# A nanobody on meiotic coiled-coil protein 1, one substitution at a time

## How the starting design sits

What is being bound, and by what? The target is meiotic coiled-coil protein 1 from Nototheniidae, in a sequence that may be only one domain of the protein. The binder is a nanobody, a single antibody domain that reaches its target mainly through three loops, CDR1, CDR2 and CDR3. Both the structures and the binding effects described here are computed from models, and no experiment has tested them. Residues are numbered sequentially along each chain.

The target sequence: MAGVMRLLVILEEDSRIKLELPNGIPSSVDEVIQEIKNFCGLTNDIRLQYKDADFGTWVNLTSTSELKDLATLKVINVVPSDFILRASGILCG

The starting nanobody: QVQLQESGGGLVQPGGSLRLSCAASGTTVSKNYMGWYRQAPGKERELVASIFGVGRTNYAESVEGRFTISRDNVKNTLYLQMNSLKPEDTAMYYCRDYNYSSWGQGTQVTVSS

Computed backbone of the complex, before any changes:
Amino acid sequence: MAGVMRLLVILEEDSRIKLELPNGIPSSVDEVIQEIKNFCGLTNDIRLQYKDADFGTWVNLTSTSELKDLATLKVINVVPSDFILRASGILCG
Amino acid sequence: QVQLQESGGGLVQPGGSLRLSCAASGTTVSKNYMGWYRQAPGKERELVASIFGVGRTNYAESVEGRFTISRDNVKNTLYLQMNSLKPEDTAMYYCRDYNYSSWGQGTQVTVSS
């Protein structure tokens, strides 16, 4: 069995949440996202950023090959679908 | 639509206690990442405490051990118990569901020496 992956999840400046993935590195970023959403009680779409060592800044997480144990991930909220529908005037009802 | 209504603020002496309430509708406090935030004059709004999932909590370092966030799933209400209050806790306090951008009107907490 792969080792436990430990992540530090940042939702906002003073919200740092420790999350353990007992089955190790998931095969996809979507699986990581779902684990975070379930654990933290997030219902909107999110994307993740990690701190890139070479650039010293946050970059989008596009592959789990970029994750190591004790990685820090920043959560970025995506605009809710209901907002997009209202703004475009497509709503039925 | 999400509606949040804060109450329970007031004037209190240092070392005193207050309990804030946030009545929620259009969302559920039972699982969502919800929190209390505060904003003092001339400062940015900051997270004070949050509660999520099965009742896991997160606290700002400045309030840890003094404040307790909790919820009542039946009343769909979020609480903040504030003990050992200090003048630096003086601020407008807001509750928020992290998943939505809207804020309540806030409730003022004033701790005067």
């Amino acid at each position: 069995m792969a080792g436990v992956m430990r992540l530090l999840v940042i939702l906002e400046e003073d919200s740092r949440i420790k999350l353990e993935l007992p089955n190790g590195i998931p095969s996809s970023v979507d699986e990581v996202i779902q684990e975070i959403k379930n654990f933290c009680g997030l219902t909107n779409d999110i994307r993740l950023q990690y701190k890139d060592a070479d650039f010293g800044t946050w970059v989008n997480l596009t592959s789990t090959s970029e994750l190591k144990d004790l990685a820090t991930l920043k959560v970025i909220n995506v605009v809710p679908s209901d907002f997009i529908l209202r703004a475009s005037g497509i709503l039925c009802g | 639509q999400v509606q949040l209504q804060e109450s329970g603020g007031g004037l209190v002496q240092p070392g005193g206690s207050l309990r804030l309430s946030c009545a929620a509708s259009g969302t559920t406090v039972s699982k969502n990442y919800m929190g209390w935030y505060r904003q003092a004059p001339g400062k940015e709004r900051e997270l004070v405490a949050s509660i999520f999932g099965v009742g896991r909590t997160n606290y700002a370092e400045s309030v840890e051990g003094r404040f307790t966030i909790s919820r009542d799933n039946v009343k769909n209400t979020l609480y903040l118990q504030m003990n050992s209050l200090k003048p630096e806790d003086t601020a407008m306090y807001y509750c928020r569901d992290y998943n939505y951008s809207s804020w309540g009107q806030g409730t003022q907490v004033t701790v005067s020496s």

Where do the two meet? The nanobody covers a target surface built from strand residues such as L11, E12, S15 and I17, the helix residues F39 and C40, and the loop from G41 to D45. In CDR1, binder Y33 packs on L11 and I17 and hydrogen-bonds to S15 and, backbone to backbone, to G41. In CDR2, F52 lies against I17, F39 and C40, while R56 packs on F39 and N58 hydrogen-bonds to the backbone of D14. In CDR3, R96 forms a salt bridge with E12, and Y98 and N99 reach L11, L42, T43 and N44. From the framework, Y37 hydrogen-bonds to E12 and L47 packs on D14 and S15. Binder E46 sits near D14, a pairing of like charges.

## The tip of CDR3

What if the aromatic ring at position 98 gives way to a small polar side chain, Y98T? In the starting design, which is the first baseline, Y98 packs on target L11, E12 and L42, and its side chain hydrogen-bonds to the backbone of L11. The variant is a far poorer predicted binder, so the baseline stands. The model finds no reliable placement for it, so no new contacts can be read. Threonine has no ring and much less surface, which probably costs the packing.

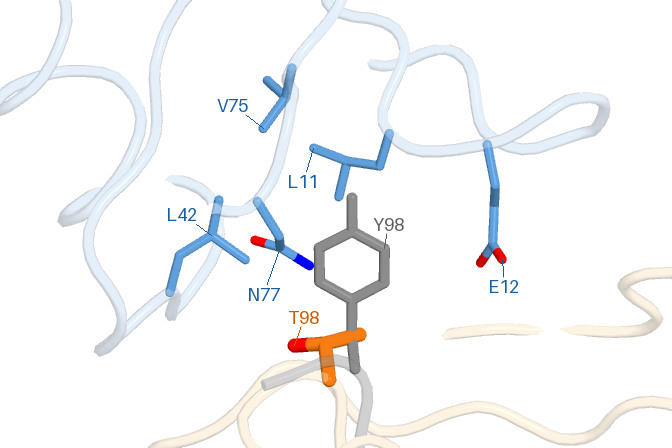
Close-up of Y98T laid onto the earlier design's pose, with the old side chain gray, the new one orange and target residues L11, E12, L42, V75 and N77 blue. Throughout, dashed lines are the polar contacts of just the one model drawn; the description keeps to bonds found in a majority of the models.

And a larger aromatic at the same place, Y98W? The residue replaced is again Y98, with the same contacts. Predicted binding is stronger, and Y98W becomes the baseline. W98 packs on L42, I46, V75 and N77. Y33 gains a hydrogen bond to E12 and N99 one to T43, while the salt bridge between R96 and E12 disappears. The broad, largely nonpolar tryptophan ring likely suits this patch, enough to outweigh the lost salt bridge.

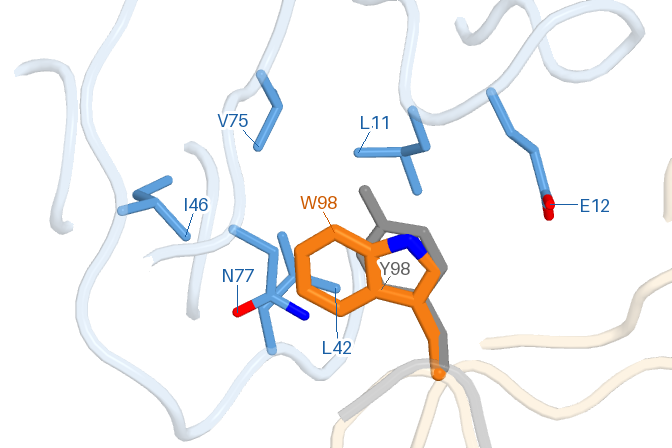
Close-up of Y98W with target residues L11, E12, L42, I46, V75 and N77.

## CDR2 and CDR1 beside the strands

Does V54 in CDR2 matter if it has no steady contact with the target? The substitution is V54S, a small polar side chain for a small greasy one. It is strongly disfavored by the calculation, and the baseline is kept. The variant has no dependable modeled pose, and the earlier contacts do not explain so large a drop.

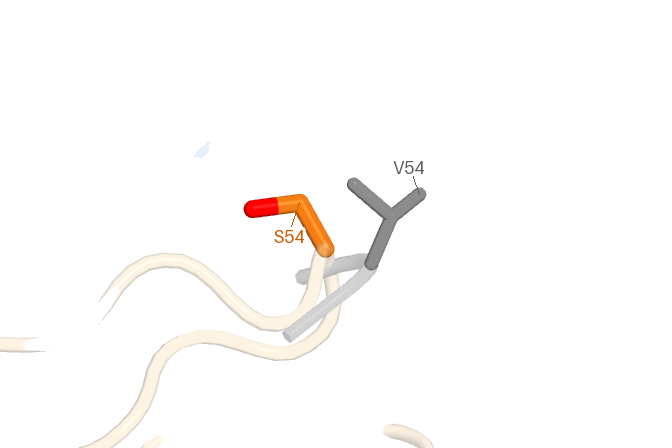
Close-up of V54S laid onto the earlier design's pose, with no target residue close enough to be drawn.

What does Y33 contribute, and can an acid replace it, as in Y33D? This CDR1 tyrosine packs on L11 and I17, hydrogen-bonds to E12 and S15, and pairs backbone to backbone with G41. The predicted effect is strongly negative, and the variant is set aside. Its placement is too uncertain to list contacts. Aspartate loses the ring and brings a negative charge close to E12, which is itself acidic, so repulsion is a plausible cause.

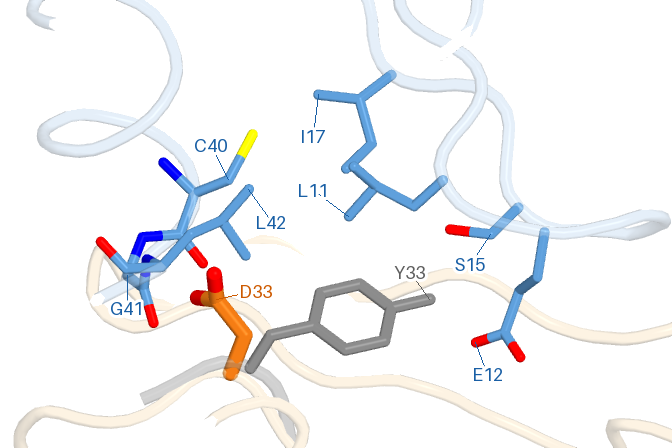
Close-up of Y33D laid onto the earlier design's pose, with target residues L11, E12, S15, I17, C40, G41 and L42.

## Several loops at once

Can three aromatics and an asparagine change together, as Y33F/F52L/W98L/N99P? Y33 and W98 hold the contacts already described, and F52 packs on I17, F39 and C40. N99 packs on L42 and T43 and hydrogen-bonds to T43, to the backbones of G41 and T43, and through its own backbone to N44. The combination is a far poorer predicted binder and is not carried forward. No trustworthy pose emerges. Lost ring surface and lost polar side chains may both contribute, but the four effects cannot be separated.

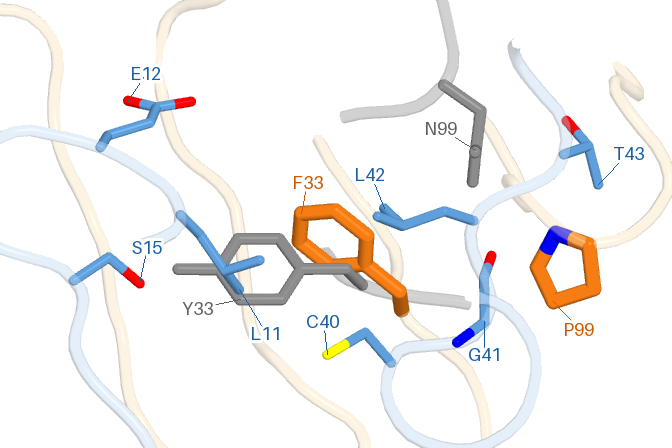
Close-up of Y33F and N99P with target residues L11, E12, S15, C40, G41, L42 and T43.

What about N32A/Y33W/S50A/N99S, which also spans all three loops? N32 sits only at the fringe of C40, G41 and T43, and S50 at the fringe of S15; Y33 and N99 are the heavily engaged pair. Predicted binding is much weaker, leaving the baseline unchanged. The model again settles on no clear arrangement. Serine lacks asparagine's amide, which may hurt at position 99, though no single substitution can be blamed.

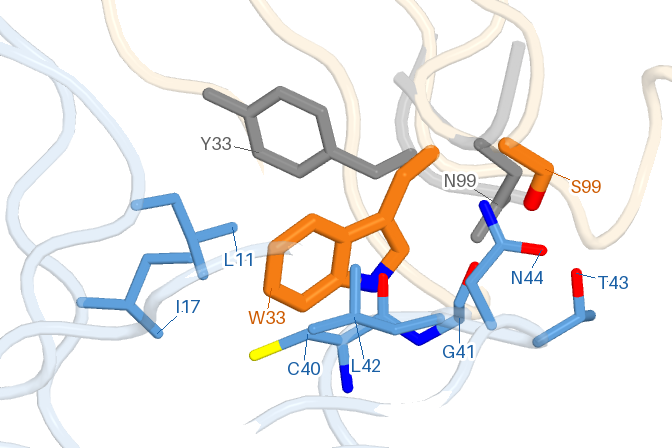
Close-up of Y33W and N99S laid onto the earlier design's pose, with target residues L11, I17, C40, G41, L42, T43 and N44.

Is F52 replaceable on its own, by proline in F52P? The phenylalanine rests on I17, F39 and C40. The calculation disfavors the change heavily, so F52 remains. With no convincing pose, new contacts are unknown. Proline is smaller and has no aromatic ring, so lost packing is the likely reason.

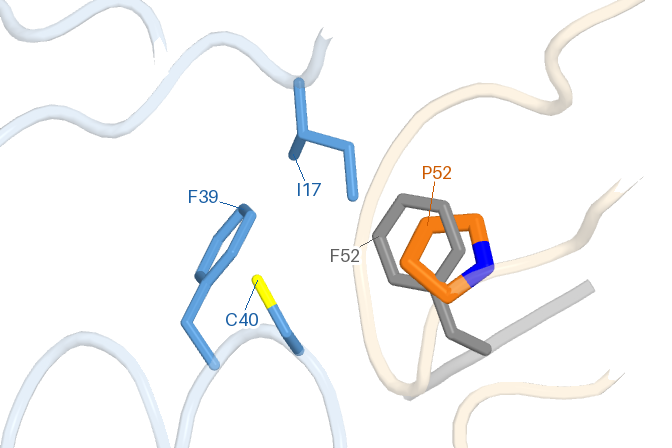
Close-up of F52P with target residues I17, F39 and C40.

How does N32D/Y33V/S50P/S101Y fare? N32 and S50 have only marginal contact, Y33 is central, and S101 in CDR3 hydrogen-bonds to target S81. The variant is a much poorer predicted binder, and the baseline survives. Its modeled position is unreliable. Valine has neither the ring nor the hydroxyl of Y33, a plausible part of the loss, but the other three substitutions may share in it.

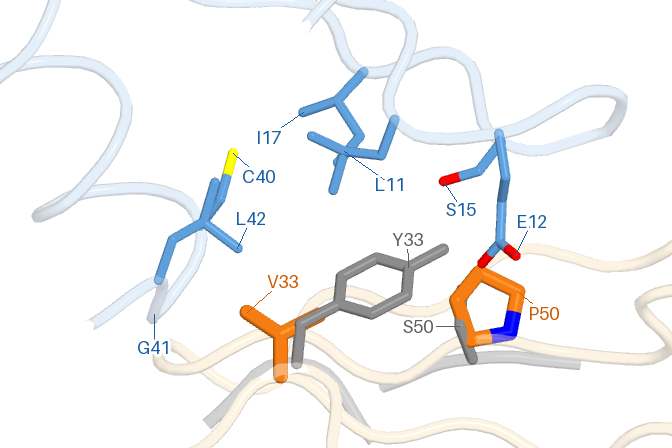
Close-up of Y33V and S50P laid onto the earlier design's pose, with target residues L11, E12, S15, I17, C40, G41 and L42.

## Position 99 and the target loop

Could a long, positively charged side chain work against the target loop, as N99R? It replaces an asparagine that packs on L42 and T43 and hydrogen-bonds along G41, T43 and N44. The predicted effect is strongly negative, and N99 is retained. No well-defined pose shows where the arginine goes. Its bulk and charge probably fit poorly where a compact, neutral amide sat.

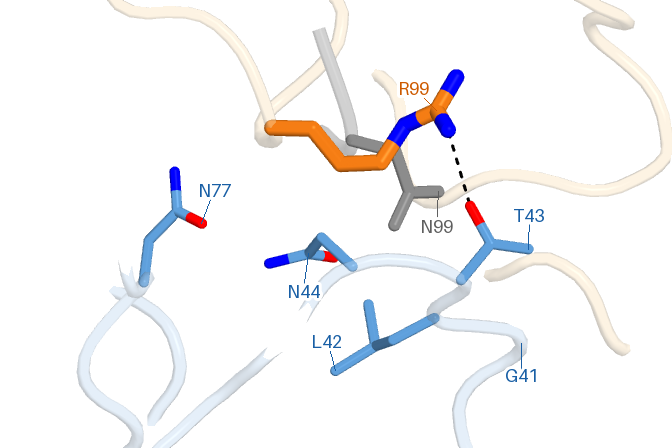
Close-up of N99R with target residues G41, L42, T43, N44 and N77.

Then what of N99D, which nearly keeps the size but exchanges the amide for an acid? The same asparagine contacts are at stake. Predicted binding is far weaker, and the baseline does not move. Once more the model offers no solid placement. Since the two side chains are so alike in size, the added negative charge or the missing amide is the likely culprit.

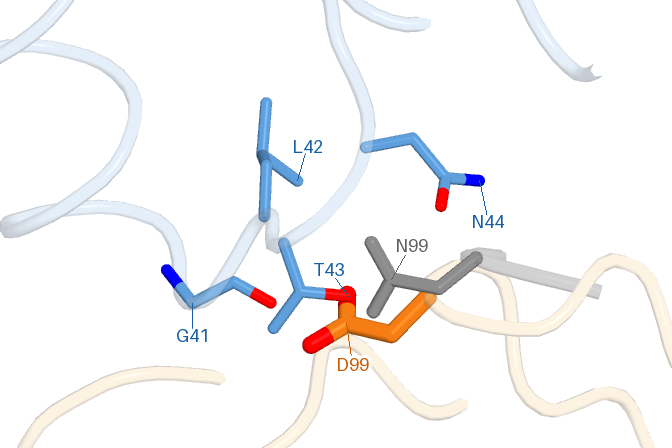
Close-up of N99D laid onto the earlier design's pose, with target residues G41, L42, T43 and N44.

Across the interface in CDR2, does R56 earn its place, or will R56S do? The arginine packs on F39. The variant is a poorer predicted binder, by a plain margin rather than a collapse, and R56 stays. S56 makes no steady contact, and Y33 no longer packs on I17. Serine is probably too short to replace the arginine's packing.

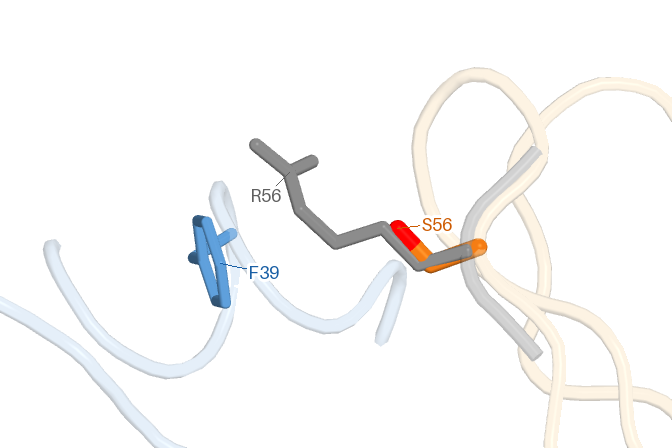
Close-up of R56S with target residue F39.

Back in CDR3, what does one extra carbon do in N99Q, which keeps the amide but lengthens its reach? N99 still has its contacts with L42, T43, N44 and the backbone of G41. This substitution is favored by the calculation, and N99Q joins Y98W in the new baseline. Q99 packs on L42, N44 and N77, and its side chain hydrogen-bonds to N77 and to the backbones of T43 and N44. In CDR2, F52 now packs on L11, and G53 and V54 pair backbone to backbone with C40 and F39; Y33 loses its packing on I17. A longer, still neutral amide likely explains the new reach to N77.

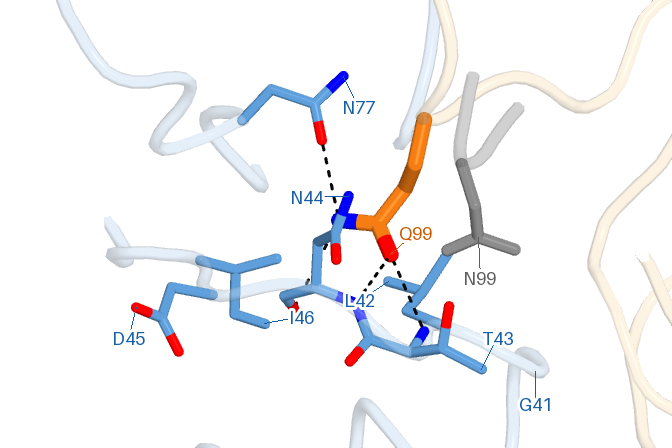
Close-up of N99Q with target residues G41, L42, T43, N44, D45, I46 and N77.

## The CDR2 edge

Does V54S behave differently now that V54 packs on F39 and pairs with its backbone? The variant is a far poorer predicted binder, and V54 is kept. The whole nanobody shifts to a different pose, in which S54 hydrogen-bonds to E12. Serine's smaller, polar side chain may hold less well against F39, but the contacts do not show why the pose moves.

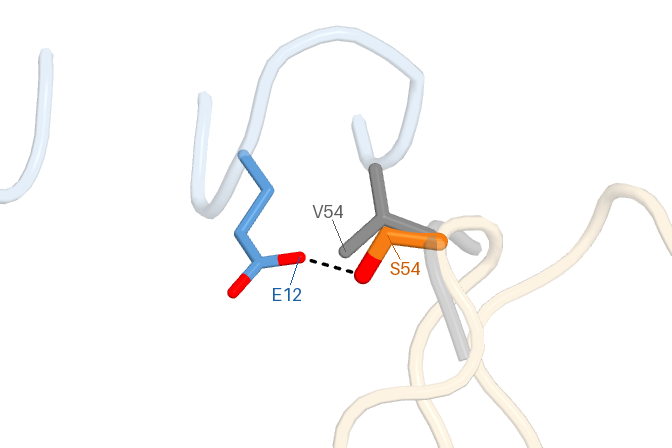
Close-up of V54S, the old binder laid onto the new pose, with target residue E12.

What if the same serine arrives in company, as N32K/F52Y/V54S/R56N? N32 is marginal, F52 packs on L11, I17 and C40, V54 meets F39, and R56 packs on I17 and F39 and hydrogen-bonds to the backbone of K18. Together the four make a better predicted binder, and all are carried forward. K32 hydrogen-bonds to T43. Y52 keeps the packing of F52 and adds hydrogen bonds to S15 and the backbone of R16. S54 keeps both contacts with F39, N56 retains only I17, and Y33 gains packing on L42. The tyrosine's added hydroxyl is a likely help, but the gain belongs to the group.

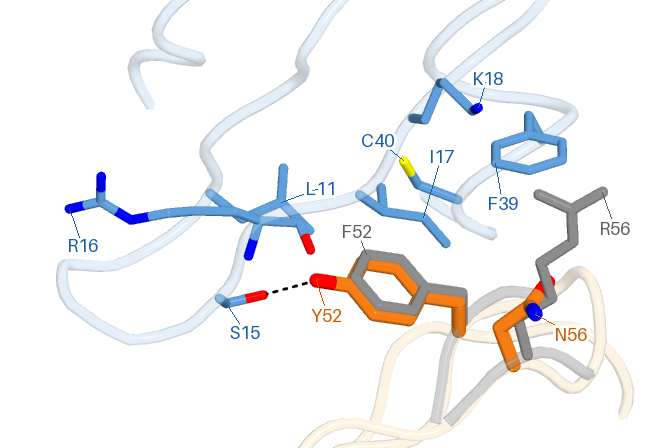
Close-up of F52Y and R56N with target residues L11, S15, R16, I17, K18, F39 and C40.

## CDR2 and CDR3 together, then the rim

Can Y52L/G53E/N56D/W98F preserve this arrangement? Y52 and N56 have the contacts just described, and G53 pairs with the backbone of C40. W98 now packs on L11, E12, L42, V75 and N77, and its backbone hydrogen-bonds to N77. The combination is strongly disfavored by the calculation, so none of it is adopted. No pose can be relied on. Two new acids facing a target surface that includes E12 and D14 may contribute, as may the smaller side chains at 52 and 98.

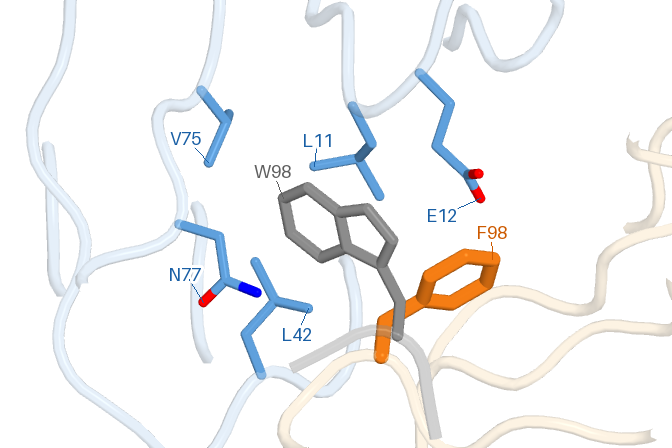
Close-up of W98F laid onto the earlier design's pose, with target residues L11, E12, L42, V75 and N77.

Does the kind of positive charge matter at position 31 in CDR1, as in K31R? The lysine only grazes G41. Predicted binding is essentially unchanged, and the baseline keeps K31. R31 grazes G41 in the same way, so two side chains of like charge at the fringe probably have little to distinguish them.

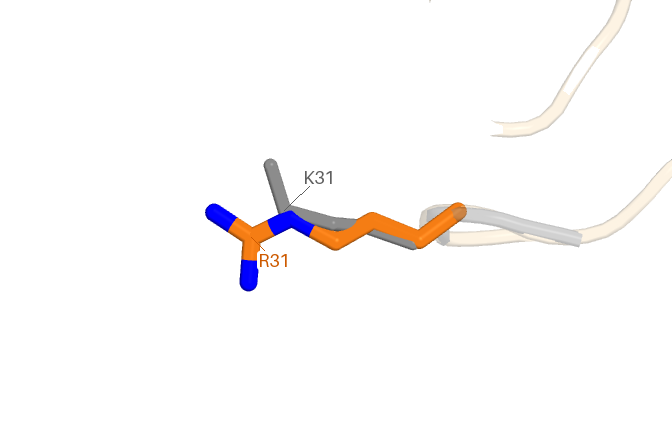
Close-up of K31R, with no target residue close enough to be drawn.

And T28D, farther out in CDR1? T28 has no steady contact with the target. The calculation finds practically no difference, and T28 stays. D28 has no steady contact either, which fits the flat result.

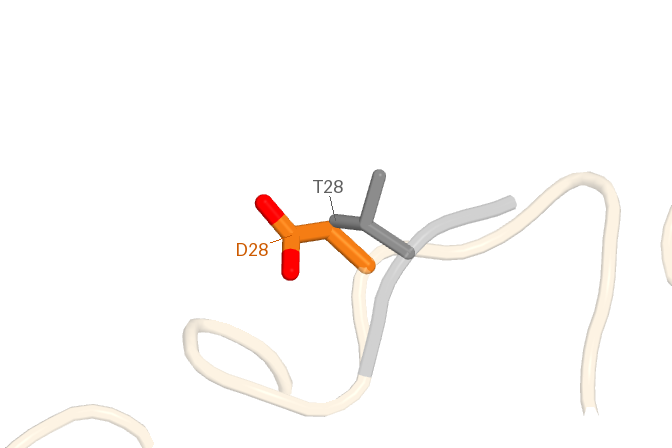
Close-up of T28D, with no target residue close enough to be drawn.

Which design stands at the end? It is the one carrying N32K/F52Y/V54S/R56N/Y98W/N99Q, a far better predicted binder than the starting design, with a confidently modeled interface.

The final nanobody: QVQLQESGGGLVQPGGSLRLSCAASGTTVSKKYMGWYRQAPGKERELVASIYGSGNTNYAESVEGRFTISRDNVKNTLYLQMNSLKPEDTAMYYCRDWQYSSWGQGTQVTVSS

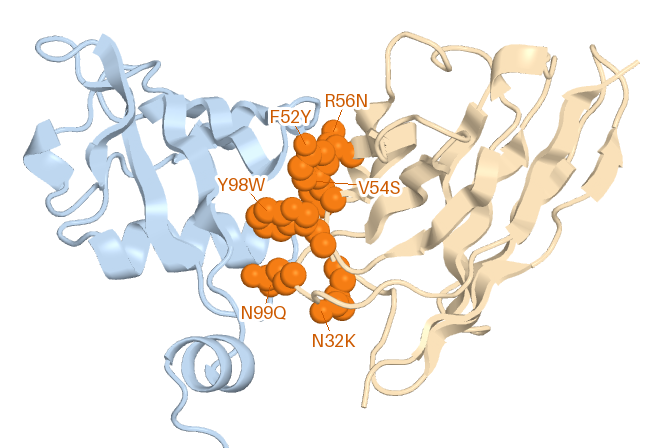
The whole final complex, target pale blue and binder pale orange, with the side chains that differ from the start as orange spheres.

## What this target wants from a binder

Which positions carry the interface? The predictions favor a large aromatic at 98, where tryptophan covers L42, V75 and N77. Threonine there is strongly disfavored; leucine and phenylalanine appear only in failed combinations, so their own effects are unknown. Position 99 favors a neutral amide, with glutamine ahead of asparagine, and both arginine and aspartate do badly.

What do the other loops need? Tyrosine at 33 joins packing on L11 with hydrogen bonds to E12 and S15. Aspartate fails there alone, while phenylalanine, tryptophan and valine fail only in company. Position 52 favors an aromatic ring over proline, and tyrosine does well as part of a group. At 56, arginine is preferred to serine, yet asparagine is tolerated within that same group. Serine at 54 fails twice alone but is accepted there, so its effect depends on its neighbors.

What is best avoided? The predictions speak against an acid at 33 or 99 and against shrinking the aromatic at 98. The salt bridge from R96 to E12 appears dispensable once W98 is in place. Positions 28 and 31, at the rim, offer little to gain from the substitutions tried.